# An antibody Fv against a Nectriaceae AA1-like protein

The starting design is an antibody Fv that sits, mostly by its light chain, across the strands and neighbouring loops of an AA1-like domain-containing protein from Nectriaceae. All structures and changes in binding described here come from computation, not measurement. Residues are numbered sequentially along each chain, not by an antibody scheme.

Target: MHAALLLLSALPSALALHSYSVPMNLRVAEADNDDPCVLPDDYHIVGYSSEAKSDGQTLSAFNFTFKDDTTNITTPCEFNSSSVSVPGNGTPRYLCDNNDIEFLWQDEERRLTMIQKVCPDTNGASAYEVAGGVRLWIKCPESGGACATNTTDYRALFVSLNPVMNPSRV

Starting design: VH: QVQLQESGAGLVKPSETLSLTCGVAGGSIDNNYWSWIRQPPGKGLEWIGEIFNGESRNYNPSLKSRVTISVDTSKSQFSLKLSSVTAADTAVYYCARLPSDGFSSPFLDYWGQGTLVTVSS VL: DIQMTQSPSILSASVGDRVTITCRASQSVYGYLAWYQQKPGKAPTLVIYDTDYLQSGVPSRFSGTESGTEFTLTISSLQPDDFATYYCQQNMNIPLTFGQGTKLEIK

In CDR-L1, light Tyr30 lies against target Leu104, Ile115 and Ala131 and hydrogen-bonds to Arg93, while light Tyr32 meets target Gly132, Gly133 and Val159. CDR-L2 reaches target Ser19, Ser21 and Val159, and CDR-L3 hydrogen-bonds to target Gln106, Glu109 and Arg111. Heavy Tyr33 rests on target Arg135, heavy Glu50 forms a salt bridge with the same arginine, and heavy Phe52 leans on target Trp137.

Each mutant is made from, and compared with, the working design, meaning the best one so far.

## The light-chain loops

Tryptophan in place of light Leu96 gives a large predicted gain. The leucine, in CDR-L3, has no steady contact with the target, whereas the indole lies against target Glu109 and Arg135. The larger ring probably helps by reaching long side chains that leucine cannot. Nearby, light Tyr32 trades its contact with target Gly132 for packing against Arg111 and a hydrogen bond to Thr113, and heavy Phe103 reaches target Arg155. This mutant becomes the working design.

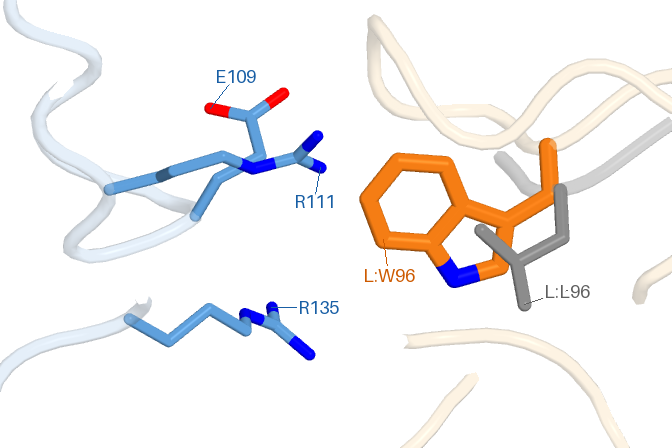
Tryptophan (orange) in place of light Leu96 (gray), with target Glu109, Arg111 and Arg135 in blue. The close-ups each come from a single predicted structure, whose polar contacts are dashed; some don't hold up in repeat predictions, and the text doesn't count them.

With glutamate in place of light Gly31, predicted affinity is much lower. The glycine only grazes target Val159 and Ser160. Glutamate rests against Ser160, but light Tyr30 loses target Ile115 and Ala131, and light Asp52 loses its hydrogen bond to the backbone of target Ser21. A long, charged side chain here seems to push its neighbours out of position. Gly31 stays.

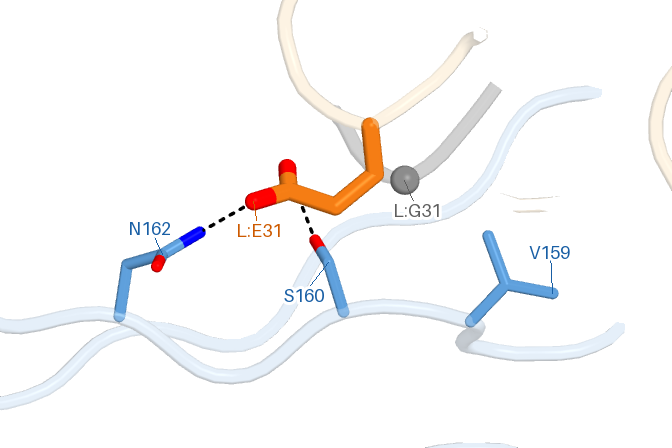
Glutamate in place of light Gly31, beside target Val159, Ser160 and Asn162.

Arginine in place of light Tyr30, together with phenylalanine in place of light Tyr53, is predicted to be very damaging. The mutant cannot be placed reliably on the target, so its contacts are unknown. Tyr53 had rested on target Ser19 and bonded to its backbone. Arginine would bring a positive charge to the nonpolar patch beside target Arg93, a plausible cause, though the pair does not separate the two substitutions. Neither is kept.

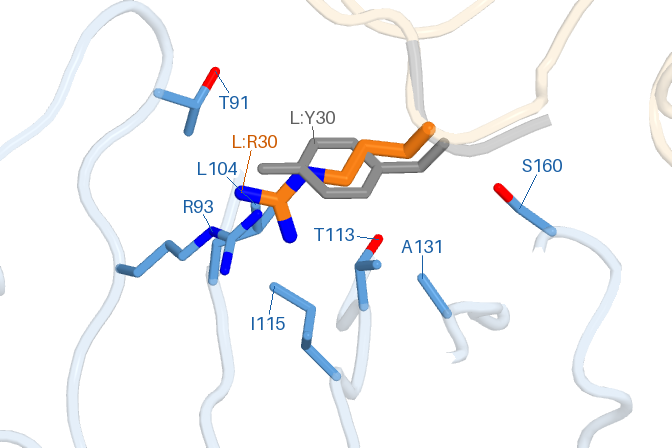
Arginine in place of light Tyr30, laid onto the earlier design's pose near target Arg93, Leu104, Ile115 and Ala131.

Tryptophan in place of light Tyr53 leaves predicted affinity about the same. Like tyrosine, it rests on target Ser19 and hydrogen-bonds to that residue's backbone. This loop apparently has room for the larger ring but offers it nothing extra. The working design keeps the tyrosine.

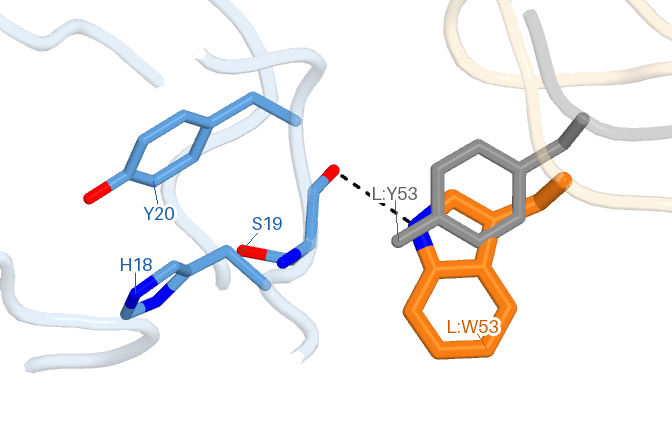
Tryptophan in place of light Tyr53, beside target His18, Ser19 and Tyr20.

Combining arginine in place of light Tyr30 with leucine in place of light Trp96 brings a large predicted loss. No dependable model of the complex emerges. The mutant gives up both the ring on the target's Leu104 patch and the ring against Glu109 and Arg135. Leucine has already fared much worse than tryptophan at light 96, so the arginine's share cannot be judged. Both aromatic residues remain.

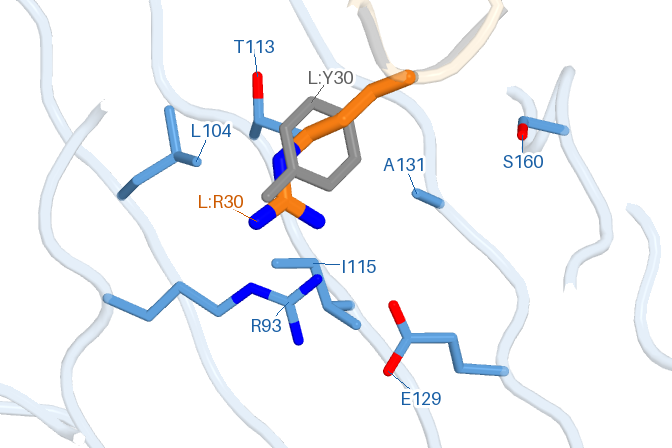
Arginine in place of light Tyr30, overlaid on the earlier design's pose with target Arg93, Leu104, Ile115 and Glu129.

## The target's helix and adjoining strands

With tyrosine in place of heavy Asn58, the modelled interface deteriorates. This CDR-H2 asparagine hydrogen-bonds to the backbone of target Glu108, in a helix. Tyrosine loses that bond and merely brushes Glu108, Arg110 and Arg135, suggesting that a short, well-placed amide is worth more here than a loosely seated ring. Asn58 is retained.

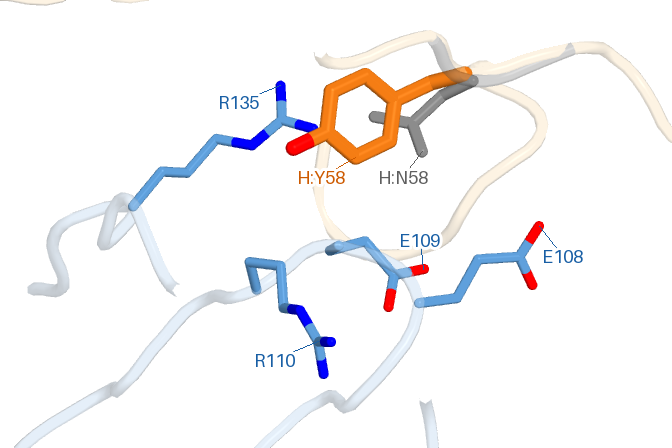
Tyrosine in place of heavy Asn58, with the old binder laid onto the new pose near target Glu108, Arg110 and Arg135.

Phenylalanine in place of light Tyr30, with leucine in place of light Ile94, lowers predicted affinity sharply. Leucine reproduces the isoleucine's contacts with target Glu108 and Glu109. Phenylalanine keeps the tyrosine's packing and adds a backbone hydrogen bond to target Ser160, but without the hydroxyl it loses the bond to Arg93. Light Glu66 also loses its bond to Ser160. The missing hydroxyl is a likely cause, although the altered shape at light 94 may contribute. The pair is dropped.

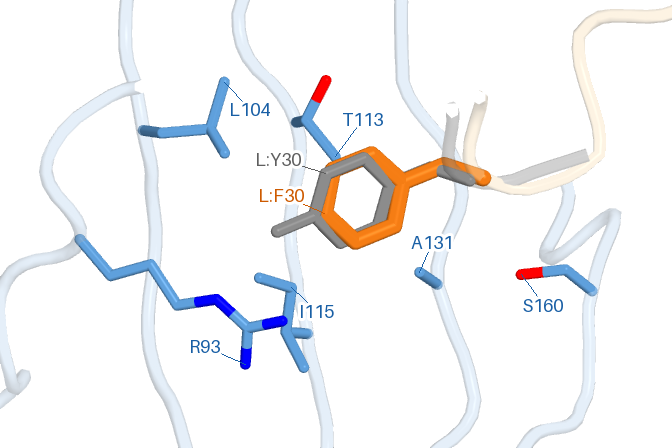
Phenylalanine in place of light Tyr30, among target Arg93, Leu104, Ile115, Ala131 and Ser160.

Valine in place of light Asp50 and glutamate in place of light Met92 together produce a large predicted loss. Valine touches target Val159 as aspartate does. Glutamate keeps the backbone bonds to target Gln106 and Arg111 and adds a side-chain bond to Gln106, but gives up methionine's packing against Leu104. Hydrogen bonds also vanish from light Tyr32 to target Thr113, and from light Asp52 and Tyr53 to the target backbone. A charge beside nonpolar Leu104 may be costly, but neither substitution is tested alone. The working design stands.

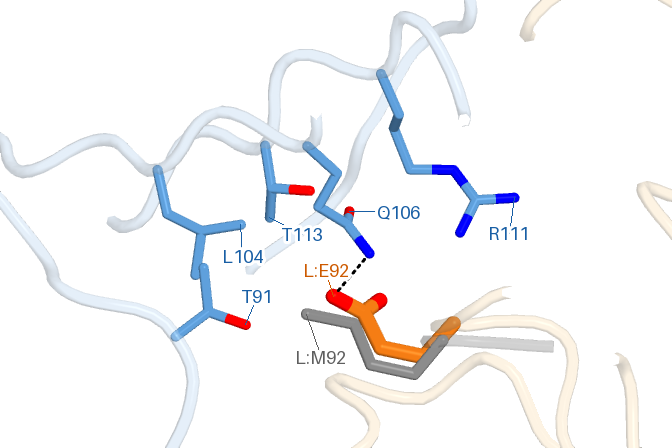
Glutamate in place of light Met92, near target Leu104, Gln106 and Arg111.

## CDR-H1 and CDR-H3

Arginine in place of heavy Asn31, with tyrosine in place of heavy Phe103, is predicted to be tolerated, with no clear change. The asparagine only skims target Trp137, and arginine finds no lasting partner. Phe103 lies along target Arg155, Ala156 and Leu157, of which tyrosine retains Arg155. Neither position appears to bear much load, and the pair is not carried forward.

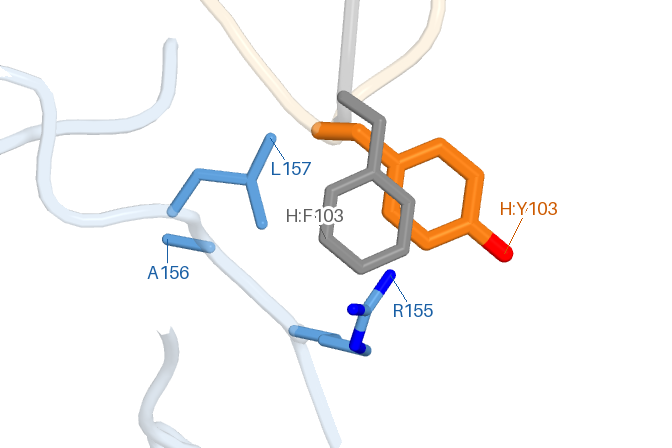
Tyrosine in place of heavy Phe103, beside target Arg155, Ala156 and Leu157.

Glycine in place of heavy Phe103 also makes little difference to predicted affinity. Without the ring, only faint contact with target Arg155 and Leu157 remains. Light Tyr32 loses target Arg111 and Thr113, and light Glu66 its bond to target Ser160. The contacts do not explain why these losses cost so little, but the ring appears dispensable. With no gain on offer, Phe103 stays.

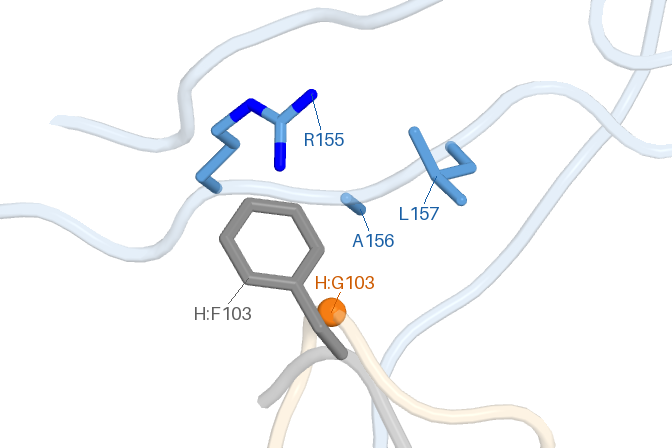
Glycine in place of heavy Phe103, beside target Arg155, Ala156 and Leu157.

## Around target Arg111, Gly133 and Val159

With tryptophan in place of light Tyr32 and glutamine in place of light Trp96, predicted affinity falls steeply. The mutant has no trustworthy bound arrangement. Tyr32 normally fits against target Arg111 and Val159 while bonding to Thr113 and the Gly133 backbone. Tryptophan may be too bulky there, and glutamine lacks the broad face that Trp96 presents to target Glu109 and Arg135. Either could be responsible, and neither is adopted.

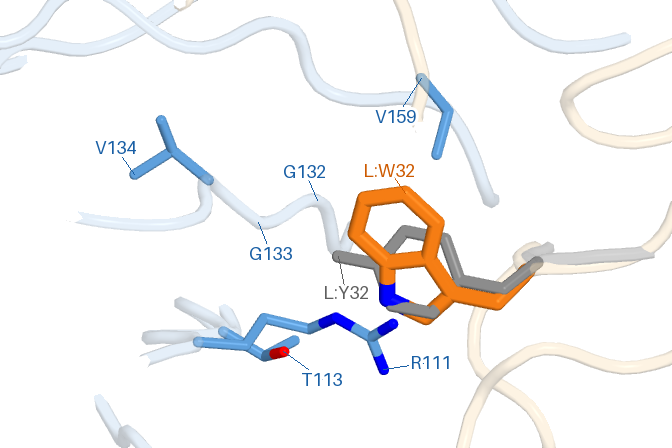
Tryptophan in place of light Tyr32, among target Arg111, Thr113, Gly133 and Val159.

Tryptophan in place of light Asp50 is predicted to be damaging. It keeps the aspartate's contact with target Val159 and adds Leu157, so the contacts alone do not account for the loss. Covering more nonpolar surface is not automatically a benefit. Asp50 remains.

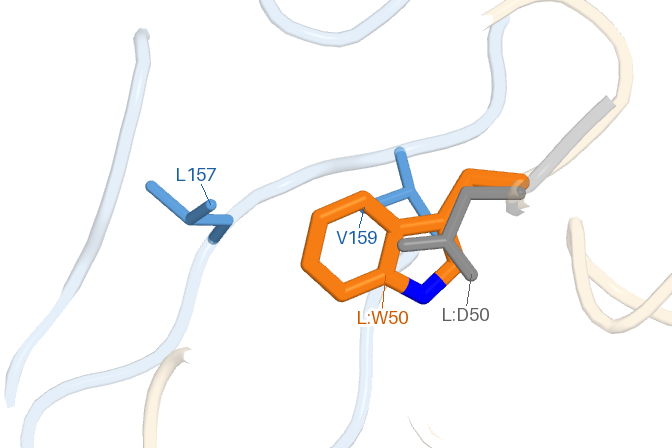
Tryptophan in place of light Asp50, against target Leu157 and Val159.

Asparagine in place of light Tyr32, paired with lysine in place of light Trp96, leaves predicted affinity roughly level. Asparagine forfeits the tyrosine's hydrogen bonds and scarcely reaches target Arg111. Lysine forms a salt bridge with target Glu109, though it also approaches the positive Arg111 and Arg135. Glu109 loses its bond to the light Ile94 backbone and now lies near the similarly charged heavy Glu50. The salt bridge may offset these costs, but the balance is unclear. Both rings are evidently replaceable in this combination, although the working design keeps them.

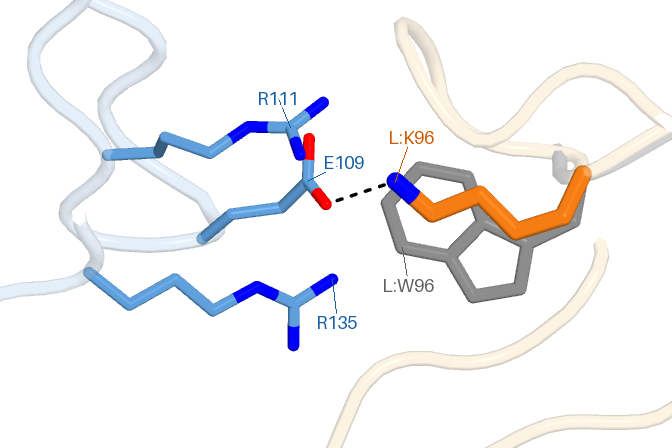
Lysine in place of light Trp96, near target Glu109, Arg111 and Arg135.

With histidine in place of heavy Leu98 and phenylalanine in place of light Tyr53, the modelled interface improves. Histidine, like leucine, only grazes target Arg135. Phenylalanine loses the bond to the target Ser19 backbone but keeps its packing there and adds Leu157, a suitable nonpolar partner. In CDR-H3, heavy Phe103 leaves target Arg155 and Leu157, while heavy Ser104 settles against target Gly133 and hydrogen-bonds to its backbone and to Arg111.

Histidine may act indirectly by reshaping that loop, but credit cannot be assigned to either substitution. Phenylalanine's acceptance here does point to arginine at light 30 as the trouble in their earlier pairing. This mutant becomes the working design.

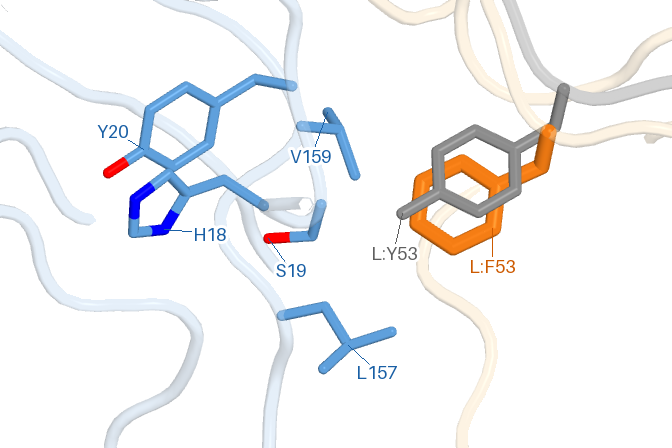
Phenylalanine in place of light Tyr53, near target Ser19, Leu157 and Val159.

Arginine in place of light Tyr32 causes a large predicted loss. No reliable placement is found, so nothing shows what becomes of the tyrosine's contacts with target Arg111, Thr113, Gly133 and Val159. Since asparagine is tolerated here alongside lysine at light 96, losing the ring may not be the whole reason. A long, positive side chain next to Arg111 is probably unfavourable in itself. Tyr32 is kept.

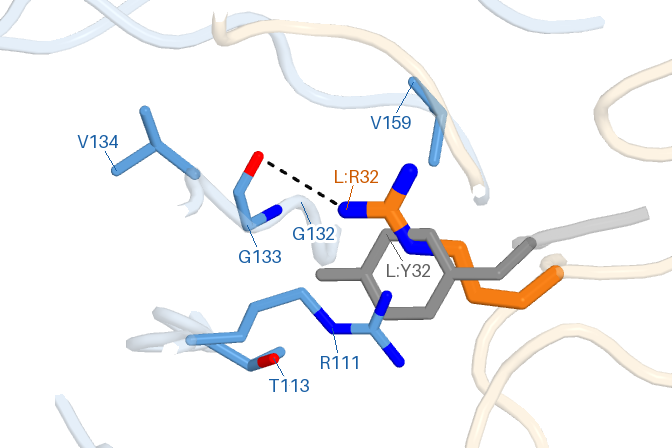
Arginine in place of light Tyr32, among target Arg111, Thr113, Gly133 and Val159.

## The whole interface

The best design overall carries tryptophan in place of light Leu96, phenylalanine in place of light Tyr53 and histidine in place of heavy Leu98. Its predicted affinity is much higher than that of the starting design, and its interface is modelled with confidence.

Final design: VH: QVQLQESGAGLVKPSETLSLTCGVAGGSIDNNYWSWIRQPPGKGLEWIGEIFNGESRNYNPSLKSRVTISVDTSKSQFSLKLSSVTAADTAVYYCARHPSDGFSSPFLDYWGQGTLVTVSS VL: DIQMTQSPSILSASVGDRVTITCRASQSVYGYLAWYQQKPGKAPTLVIYDTDFLQSGVPSRFSGTESGTEFTLTISSLQPDDFATYYCQQNMNIPWTFGQGTKLEIK

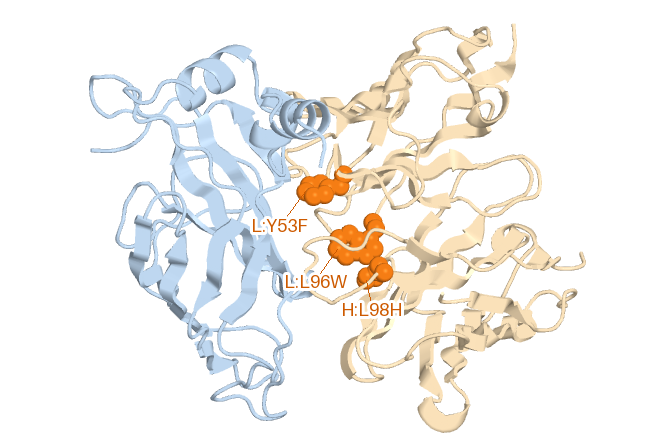
The final complex, with the target pale blue, the binder pale orange and side chains that differ from the start as orange spheres.

The predictions favor a binder whose light chain covers the target's strands with aromatic side chains. Light 30 prefers tyrosine, with its ring on target Leu104, Ile115 and Ala131 and its hydroxyl available to Arg93. Tyrosine suits light 32, between target Arg111 and Val159, and tryptophan at light 96, against target Glu109, gives the clearest single gain. Asparagine and lysine together are a comparable alternative at those two positions.

Around this core, the favored design keeps glycine at light 31, aspartate at light 50, methionine at light 92 and asparagine at heavy 58, and pairs phenylalanine at light 53 with histidine at heavy 98. Heavy Glu50 and Glu55 form modelled salt bridges with target Arg135 and Lys139, though no mutant tests them. Heavy 103 is permissive.

The predictions argue against arginine at light 30 or 32, glutamate at light 31, and large rings at light 50 or heavy 58. On the weaker evidence of paired substitutions, they also discourage removing the hydroxyl at light 30 or placing a negative charge at light 92.